# Editing a nanobody against a CopG family regulator

The target is a CopG family transcriptional regulator from Chloroflexota.

Target sequence: MIHRNDITAKIYERLSGQINDATLAAWAFDHFYAIEQAEEEVEANAQELVADALDELMFADEKPFALDDADLRRLIARLQQP

Starting nanobody and first baseline, numbered sequentially along the chain: QVQLQESGGGLVQAGGSLRLTCALSERTSNIYPLGWFRQPPGKEREFVASLRVRGGSTHYTDSVKGRFTISRDNAENTLYLQMNSLKTEDTAVYYCAAYAREPGLPPASLSYWGQGTQVTVSS

Structure prediction before any mutation:
């Protein structure tokens, strides 16, 4: 099961330099793929929010989908809203 | 095993419109971001437009903004490029593409390409 906090934690790893853009993108793709194959469940009442976040991240290491640090911080803020 | 096939190209006068279609295999539009690229005569392939899997987020190169619209129909597994107000500079072979990764493998990005469709804009 994937939660919003799993995504925000992974983004913080990227922002702190623990992982690079390509690693974040690949991680997001693997979860997006698992959810689309009905192989992984999502946090209750967060299905669209999680899927949308993963879609934004899963190719964010590549133009035209690249995200900068400000984009990543905006995504964290979206995931943390009640 | 992702296959893409473009159609809808042809000869059109400047100011005219054309709609390109890309038939996708295996529900590609549900998993991969999609895009249109073009190769003008004697030039390298260049980005035209892209579409994320969810949320309707689109990106366009500056020269086509306001004139071209990328869209998809998930039920028909089809990507579209609506091209309006065509200019002679839009003459190119147009390609549809999918941005792809292999699940569980090291970070890598793969692209799948169609064979292309010729668009010729006459003055």
């Amino acid at each position: 099961m994937i939660h919003r906090n799993d995504i925000t934690a992974k983004i913080y790893e990227r922002l702190s330099g623990q992982i690079n853009d390509a690693t974040l993108a690949a991680w997001a793709f693997d979860h997006f793929y698992a959810i689309e194959q009905a192989e992984e469940e999502v946090e209750a009442n967060a299905q669209e929010l999680v899927a949308d976040a993963l879609d934004e991240l899963m190719f964010a290491d590549e133009k035209p989908f690249a995200l900068d640090d400000a984009d990543l911080r905006r995504l964290i803020a979206r995931l943390q809203q009640p | 095993q992702v296959q893409l096939q473009e159609s809808g190209g042809g000869l059109v006068q400047a100011g005219g419109s054309l709609r390109l279609t890309c038939a996708l295999s295996e529900r590609t539009s549900n998993i991969y971001p999609l895009g249109w690229f073009r190769q003008p005569p004697g030039k390298e392939r260049e980005f035209v437009a892209s579409l994320r899997v969810r949320g309707g987020s689109t990106h366009y190169t500056d020269s086509v903004k306001g004139r071209f619209t990328i869209s998809r129909d998930n039920a028909e597994n089809t990507l579209y490029l609506q091209m309006n107000s065509l200019k002679t500079e839009d003459t190119a072979v147009y390609y549809c593409a999918a941005y792809a990764r292999e699940p569980g493998l090291p970070p890598a990005s793969l692209s799948y390409w169609g064979q292309g469709t010729q668009v010729t804009v006459s003055s």

All structures and binding outcomes here are computed predictions, not laboratory measurements.

## Candidate 1

Problem: Binder R54, in CDR2, forms salt bridges with target E48 and D52 and lies against F32, A51 and D55. What does R54L do?

Solution: The candidate is expected to be a far weaker binder, so the baseline stays. No reliable pose emerges. Leucine cannot pair with the two acids, which probably removes an important anchor.

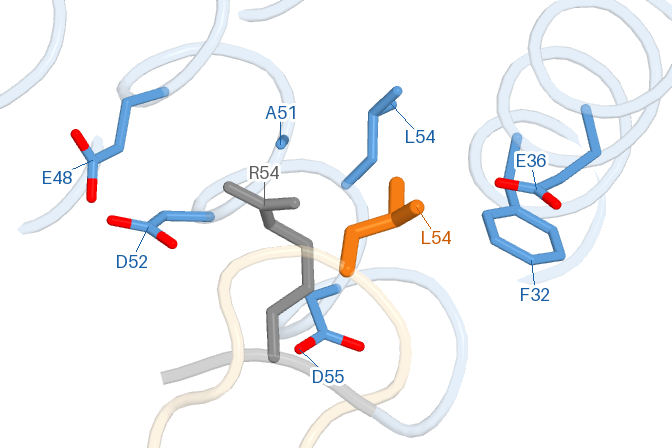
R54L beside target F32, E48, D52 and D55, with the old side chain gray, the new one orange and target residues blue. The close-ups each come from a single predicted structure, whose polar contacts are dashed; the text goes by what most predictions agree on, which may be fewer bonds.

## Candidate 2

Problem: Binder R52, in CDR2, hydrogen-bonds to the target backbone at D55, E56 and F65. In CDR3, P103 rests on target F29 and Y33, and binder S109 hydrogen-bonds to target E62. How do R52E, P103A and S109N fare together?

Solution: A much weaker binder is predicted, and the edits are dropped. The nanobody cannot be placed with confidence. Glutamate may be repelled by target D55 and E56, but no edit is tested separately here.

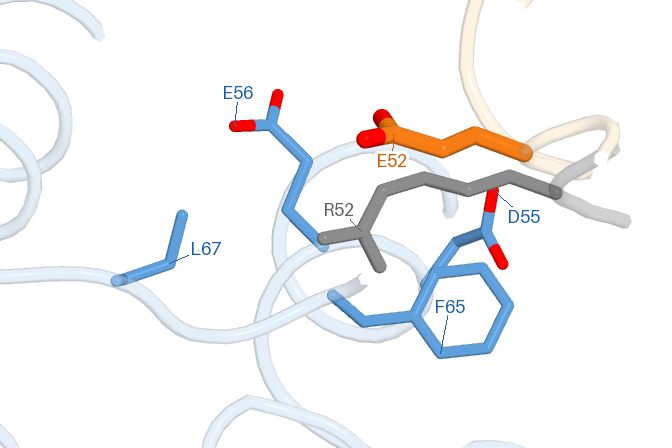
R52E laid onto the baseline pose, near target D55, E56 and F65.

## Candidate 3

Problem: Binder R101, in CDR3, touches target A25, A26, F29 and F59, hydrogen-bonds to the M58 backbone and forms a salt bridge with D61. What follows from R101Y?

Solution: This is expected to be a weaker binder and is not kept. In a different pose, the tyrosine contacts target F29, D30 and Y33 and hydrogen-bonds to D30. A neutral ring seems a poor substitute for a flexible chain with a positive tip.

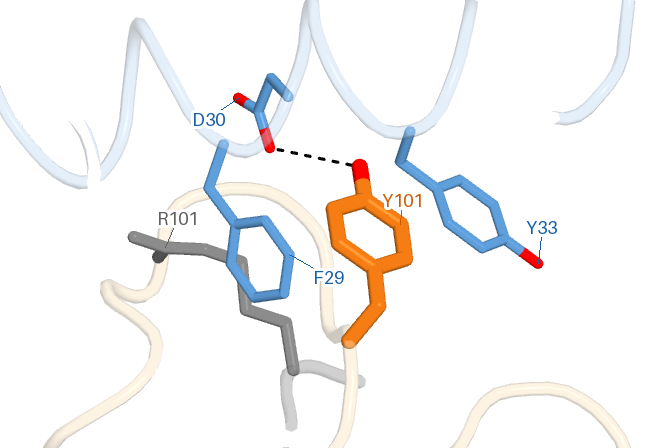
R101Y near target F29, D30 and Y33, with the old binder laid onto the new pose.

## Candidate 4

Problem: Binder V53, in CDR2, sits against target F32 and M58, and its backbone hydrogen-bonds to target D55. What is the effect of V53G?

Solution: The baseline holds, as predicted binding weakens. The pose shifts, glycine only grazes target D55, and binder R54 loses its salt bridge to target E48. Removing the side chain probably costs hydrophobic contact and loosens the loop.

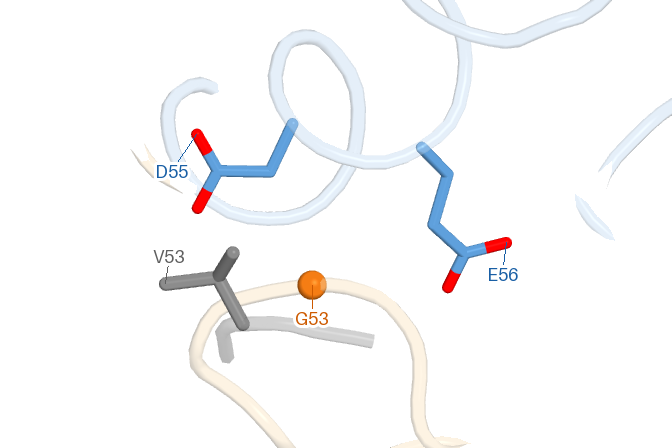
V53G near target D55 and E56, with the old binder laid onto the new pose.

## Candidate 5

Problem: Binder Y99, in CDR3, lies against target F59, P64 and F65. How does Y99E compare?

Solution: A weaker binder is expected, so tyrosine stays. In a shifted pose, glutamate still touches target F59 and F65 but comes close to E62. Like-charge repulsion and the cost of placing a charge against aromatic rings are plausible causes.

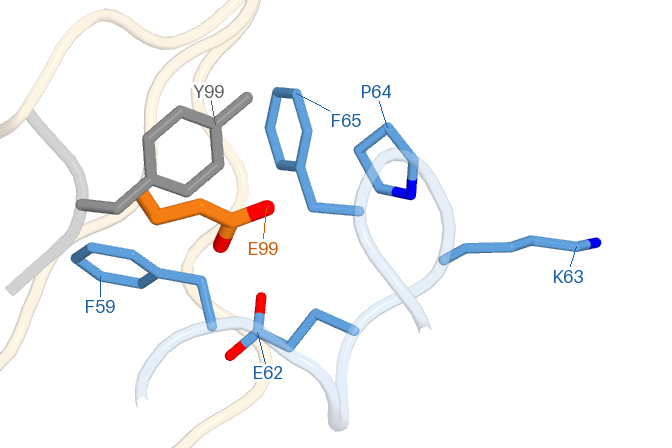
Y99E among target F59, E62, P64 and F65.

## Candidate 6

Problem: Binder R52 and R101 both hydrogen-bond to the target backbone, while P107, in CDR3, touches target A22 and A26. What happens with R52E, R101W and P107S?

Solution: The combination is expected to bind far more weakly and is discarded. It yields no dependable pose. Losing two positive charges and adding a negative one probably suits this acidic surface badly, though each edit's share is unknown.

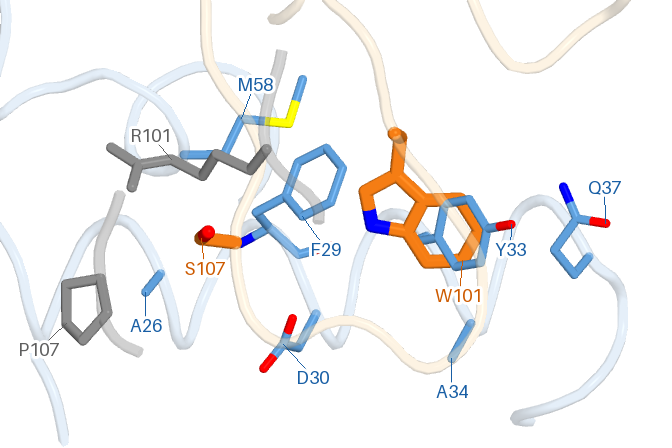
R101W and P107S laid onto the baseline pose, near target A26, F29, Y33 and M58.

## Candidate 7

Problem: Binder Y32, in CDR1, touches target F29. Binder R54 pairs with target E48 and D52, and binder A100, in CDR3, brushes target F59. What do Y32L, R54W and A100M do?

Solution: Predicted binding falls sharply, leaving the baseline in place. The pose is too uncertain to read contacts from. Since R54L alone is similarly damaging, losing that arginine may be explanation enough.

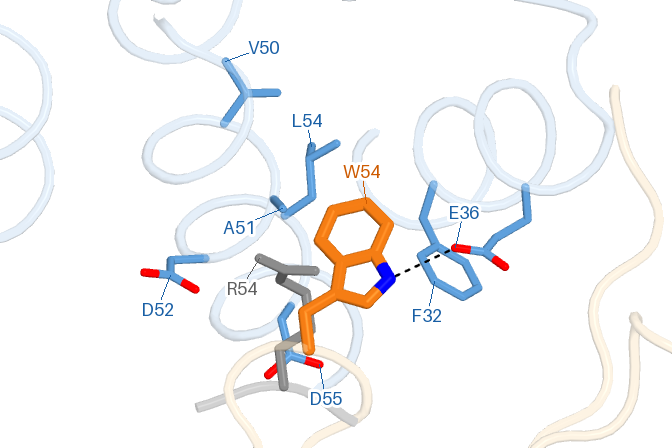
R54W beside target F32, A51, D52 and D55.

## Candidate 8

Problem: Binder P33, in CDR1, contacts target M58, F59 and F65. Binder Y99 meets target F59, P64 and F65, and binder S109 hydrogen-bonds to target E62. How do P33I, Y99F and S109T fare?

Solution: The candidate is expected to be a far stronger binder and becomes the baseline, with all three edits carried forward. I33 and F99 both lie against target F59 and F65, while binder T109 keeps the hydrogen bond to target E62 and also packs against it.

The pose shifts, bringing binder Y32 onto target F32, M58 and F59, while a few contacts disappear, including binder I31 with target Y33. A closer fit to the hydrophobic patch is the likely benefit, but this candidate cannot assign it to one edit.

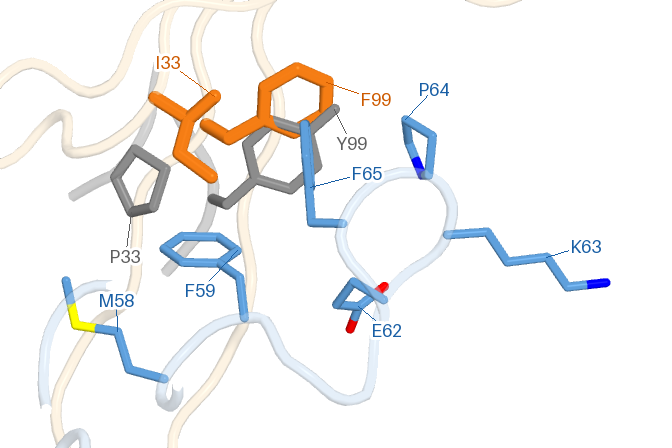
Y99F and P33I near target M58, F59, P64 and F65.

## Candidate 9

Problem: In CDR3, A100 grazes target F59, and binder E102 grazes target F29. Binder R101 contacts both rings, the target M58 backbone and target D61. What comes of A100M, R101N and E102R?

Solution: A far weaker binder is expected, and none of the edits is kept. M100 and R102 still hardly reach the target. N101 touches both rings but loses the backbone hydrogen bond and the salt bridge. Short, neutral asparagine is the likeliest cause, although its neighbours may contribute.

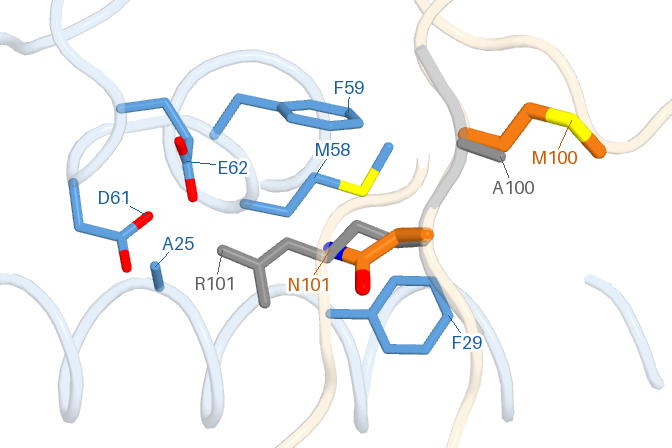
R101N and A100M near target F29, M58, F59 and D61.

## Candidate 10

Problem: Binder R52 now forms a salt bridge with target D55 and hydrogen-bonds to its backbone. What does R52Y change?

Solution: The prediction is a weaker binder, so arginine remains. Tyrosine rests against target D55 without either polar interaction, and binder R54 stops packing against that acid. This site appears to prefer a positive partner.

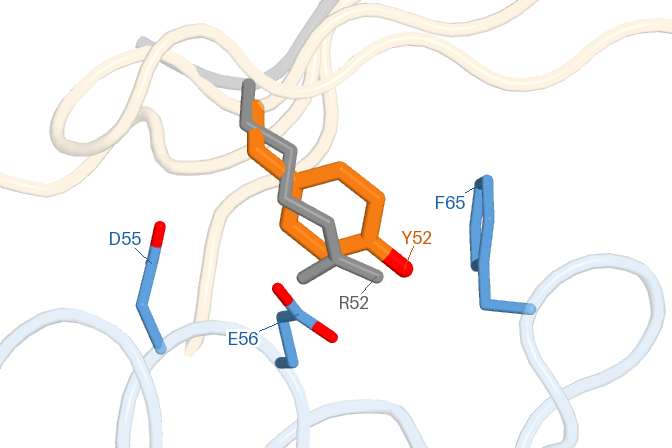
R52Y beside target D55, E56 and F65.

## Candidate 11

Problem: Binder A108, in CDR3, makes no consistent contact with the target. What is the effect of A108I?

Solution: Predicted binding is about the same, and the baseline keeps alanine. Isoleucine finds no lasting contact either, so its extra hydrophobic bulk presumably has nothing to act on.

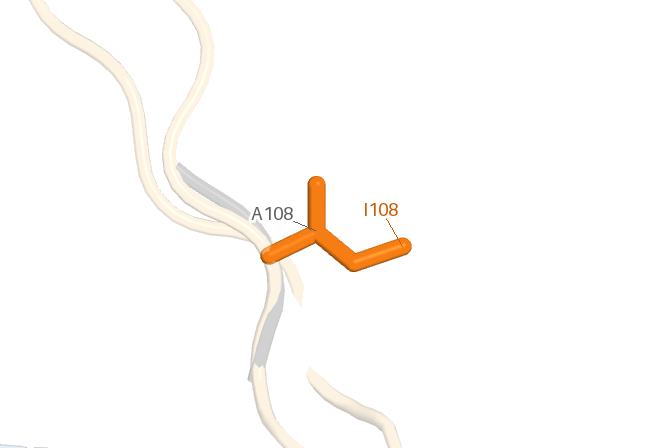
A108I, with no target residue near enough to be drawn.

## Candidate 12

Problem: Binder I33 and F99 share target F59 and F65, while binder P103 lies on target F29 and Y33. How do I33V, F99H and P103Y compare with the baseline?

Solution: They are expected to give a much weaker binder and are set aside. All three positions keep their partners, and H99 adds a hydrogen bond to target E62, though binder P107 loses target F29. These contacts do not explain so large a drop. Smaller valine and more polar histidine may cover the aromatic patch less well.

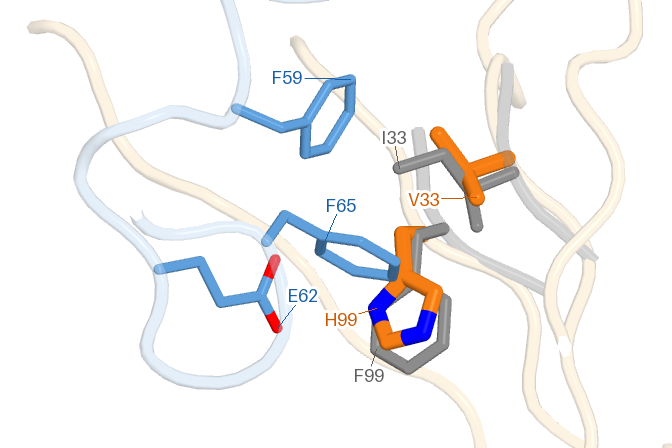
F99H and I33V near target F59, E62 and F65.

## Candidate 13

Problem: Binder F99 contacts target F59 and F65. What happens when F99Y restores the starting residue?

Solution: The candidate is expected to bind about equally well, and F99 stays. Tyrosine meets both rings and also touches target E62. The hydroxyl seems to matter little, suggesting that candidate 8 owes its gain mainly to P33I, S109T or both.

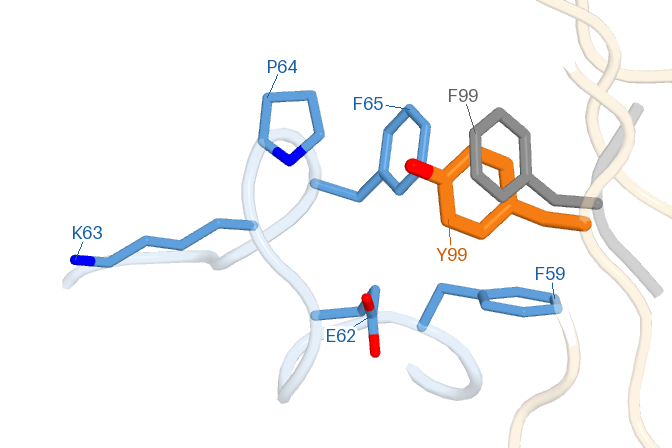
F99Y among target F59, E62, P64 and F65.

## Candidate 14

Problem: Binder Y32 spans target F29, F32, M58 and F59. Binder I33 meets target F59 and F65, and binder R54 pairs with target E48 and D52. What follows from Y32T, I33G and R54G?

Solution: The baseline stands, because a far weaker binder is predicted. No trustworthy pose is found. Shrinking all three side chains probably strips away hydrophobic packing and charge pairing at once.

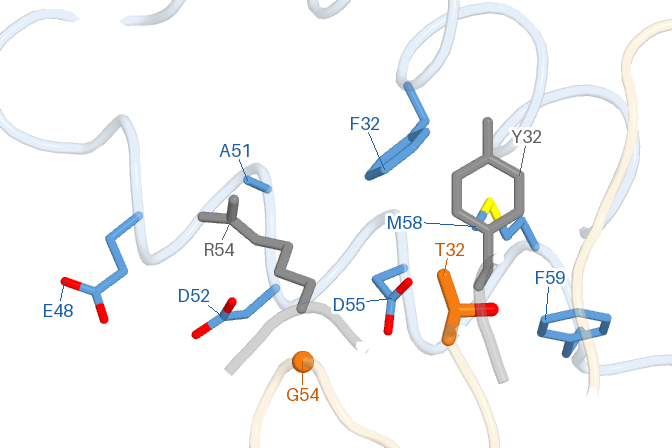
Y32T and R54G near target F32, E48, D52, M58 and F59.

## Candidate 15

Problem: Binder I33 sits against target F59 and F65. What does I33V do alone?

Solution: It is expected to make a weaker binder, so isoleucine is retained. Valine touches the same two rings, so the contacts do not explain the difference. With one carbon fewer, it may fill the space less snugly.

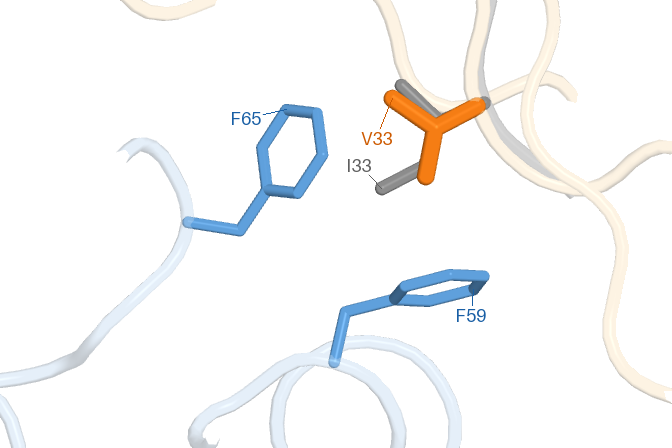
I33V beside target F59 and F65.

## Candidate 16

Problem: Binder R101 lies along target F29 and F59, hydrogen-bonds to the M58 backbone and forms a salt bridge with D61. How does R101K fare?

Solution: A stronger binder is expected, and it becomes the baseline. Lysine keeps the ring contacts and the backbone hydrogen bond but lacks the salt bridge, which therefore seems dispensable. No new contact accounts for the gain. Perhaps the smaller positive tip fits more easily beside the target backbone.

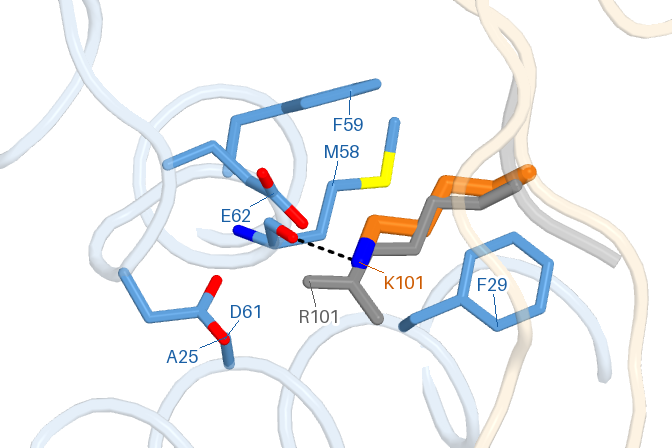
R101K near target F29, M58, F59 and D61.

## The final design

The best design is candidate 16, which carries P33I, Y99F, R101K and S109T. It has a confidently modelled interface and is expected to be a far stronger binder than the starting nanobody.

Final sequence: QVQLQESGGGLVQAGGSLRLTCALSERTSNIYILGWFRQPPGKEREFVASLRVRGGSTHYTDSVKGRFTISRDNAENTLYLQMNSLKTEDTAVYYCAAFAKEPGLPPATLSYWGQGTQVTVSS

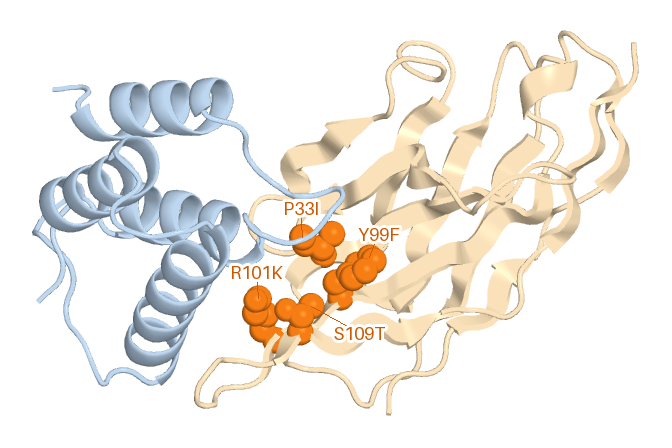
The whole final complex, with the target pale blue, the binder pale orange and side chains that differ from the start as orange spheres.

## What this target wants from a binder

The predictions favor hydrophobic cover for target F29, F32, M58, F59 and F65. On the binder, that means isoleucine over valine at 33 and phenylalanine or tyrosine at 99. Binder Y32, P103 and P107 extend this cover, and T109 rests against target E62, though none of these is tested alone. Framework residues F37 and F47 meet target P64.

They also favor long, positive side chains at three binder positions: R52 for target D55, R54 for target E48 and D52, and lysine ahead of arginine at 101 for the target M58 backbone.

The changes to avoid are neutral or acidic replacements at those three positions, glutamate at 99 and, at least in the starting pose, glycine at 53. Extra bulk at 108, which has no steady hold on the target, brings no predicted benefit.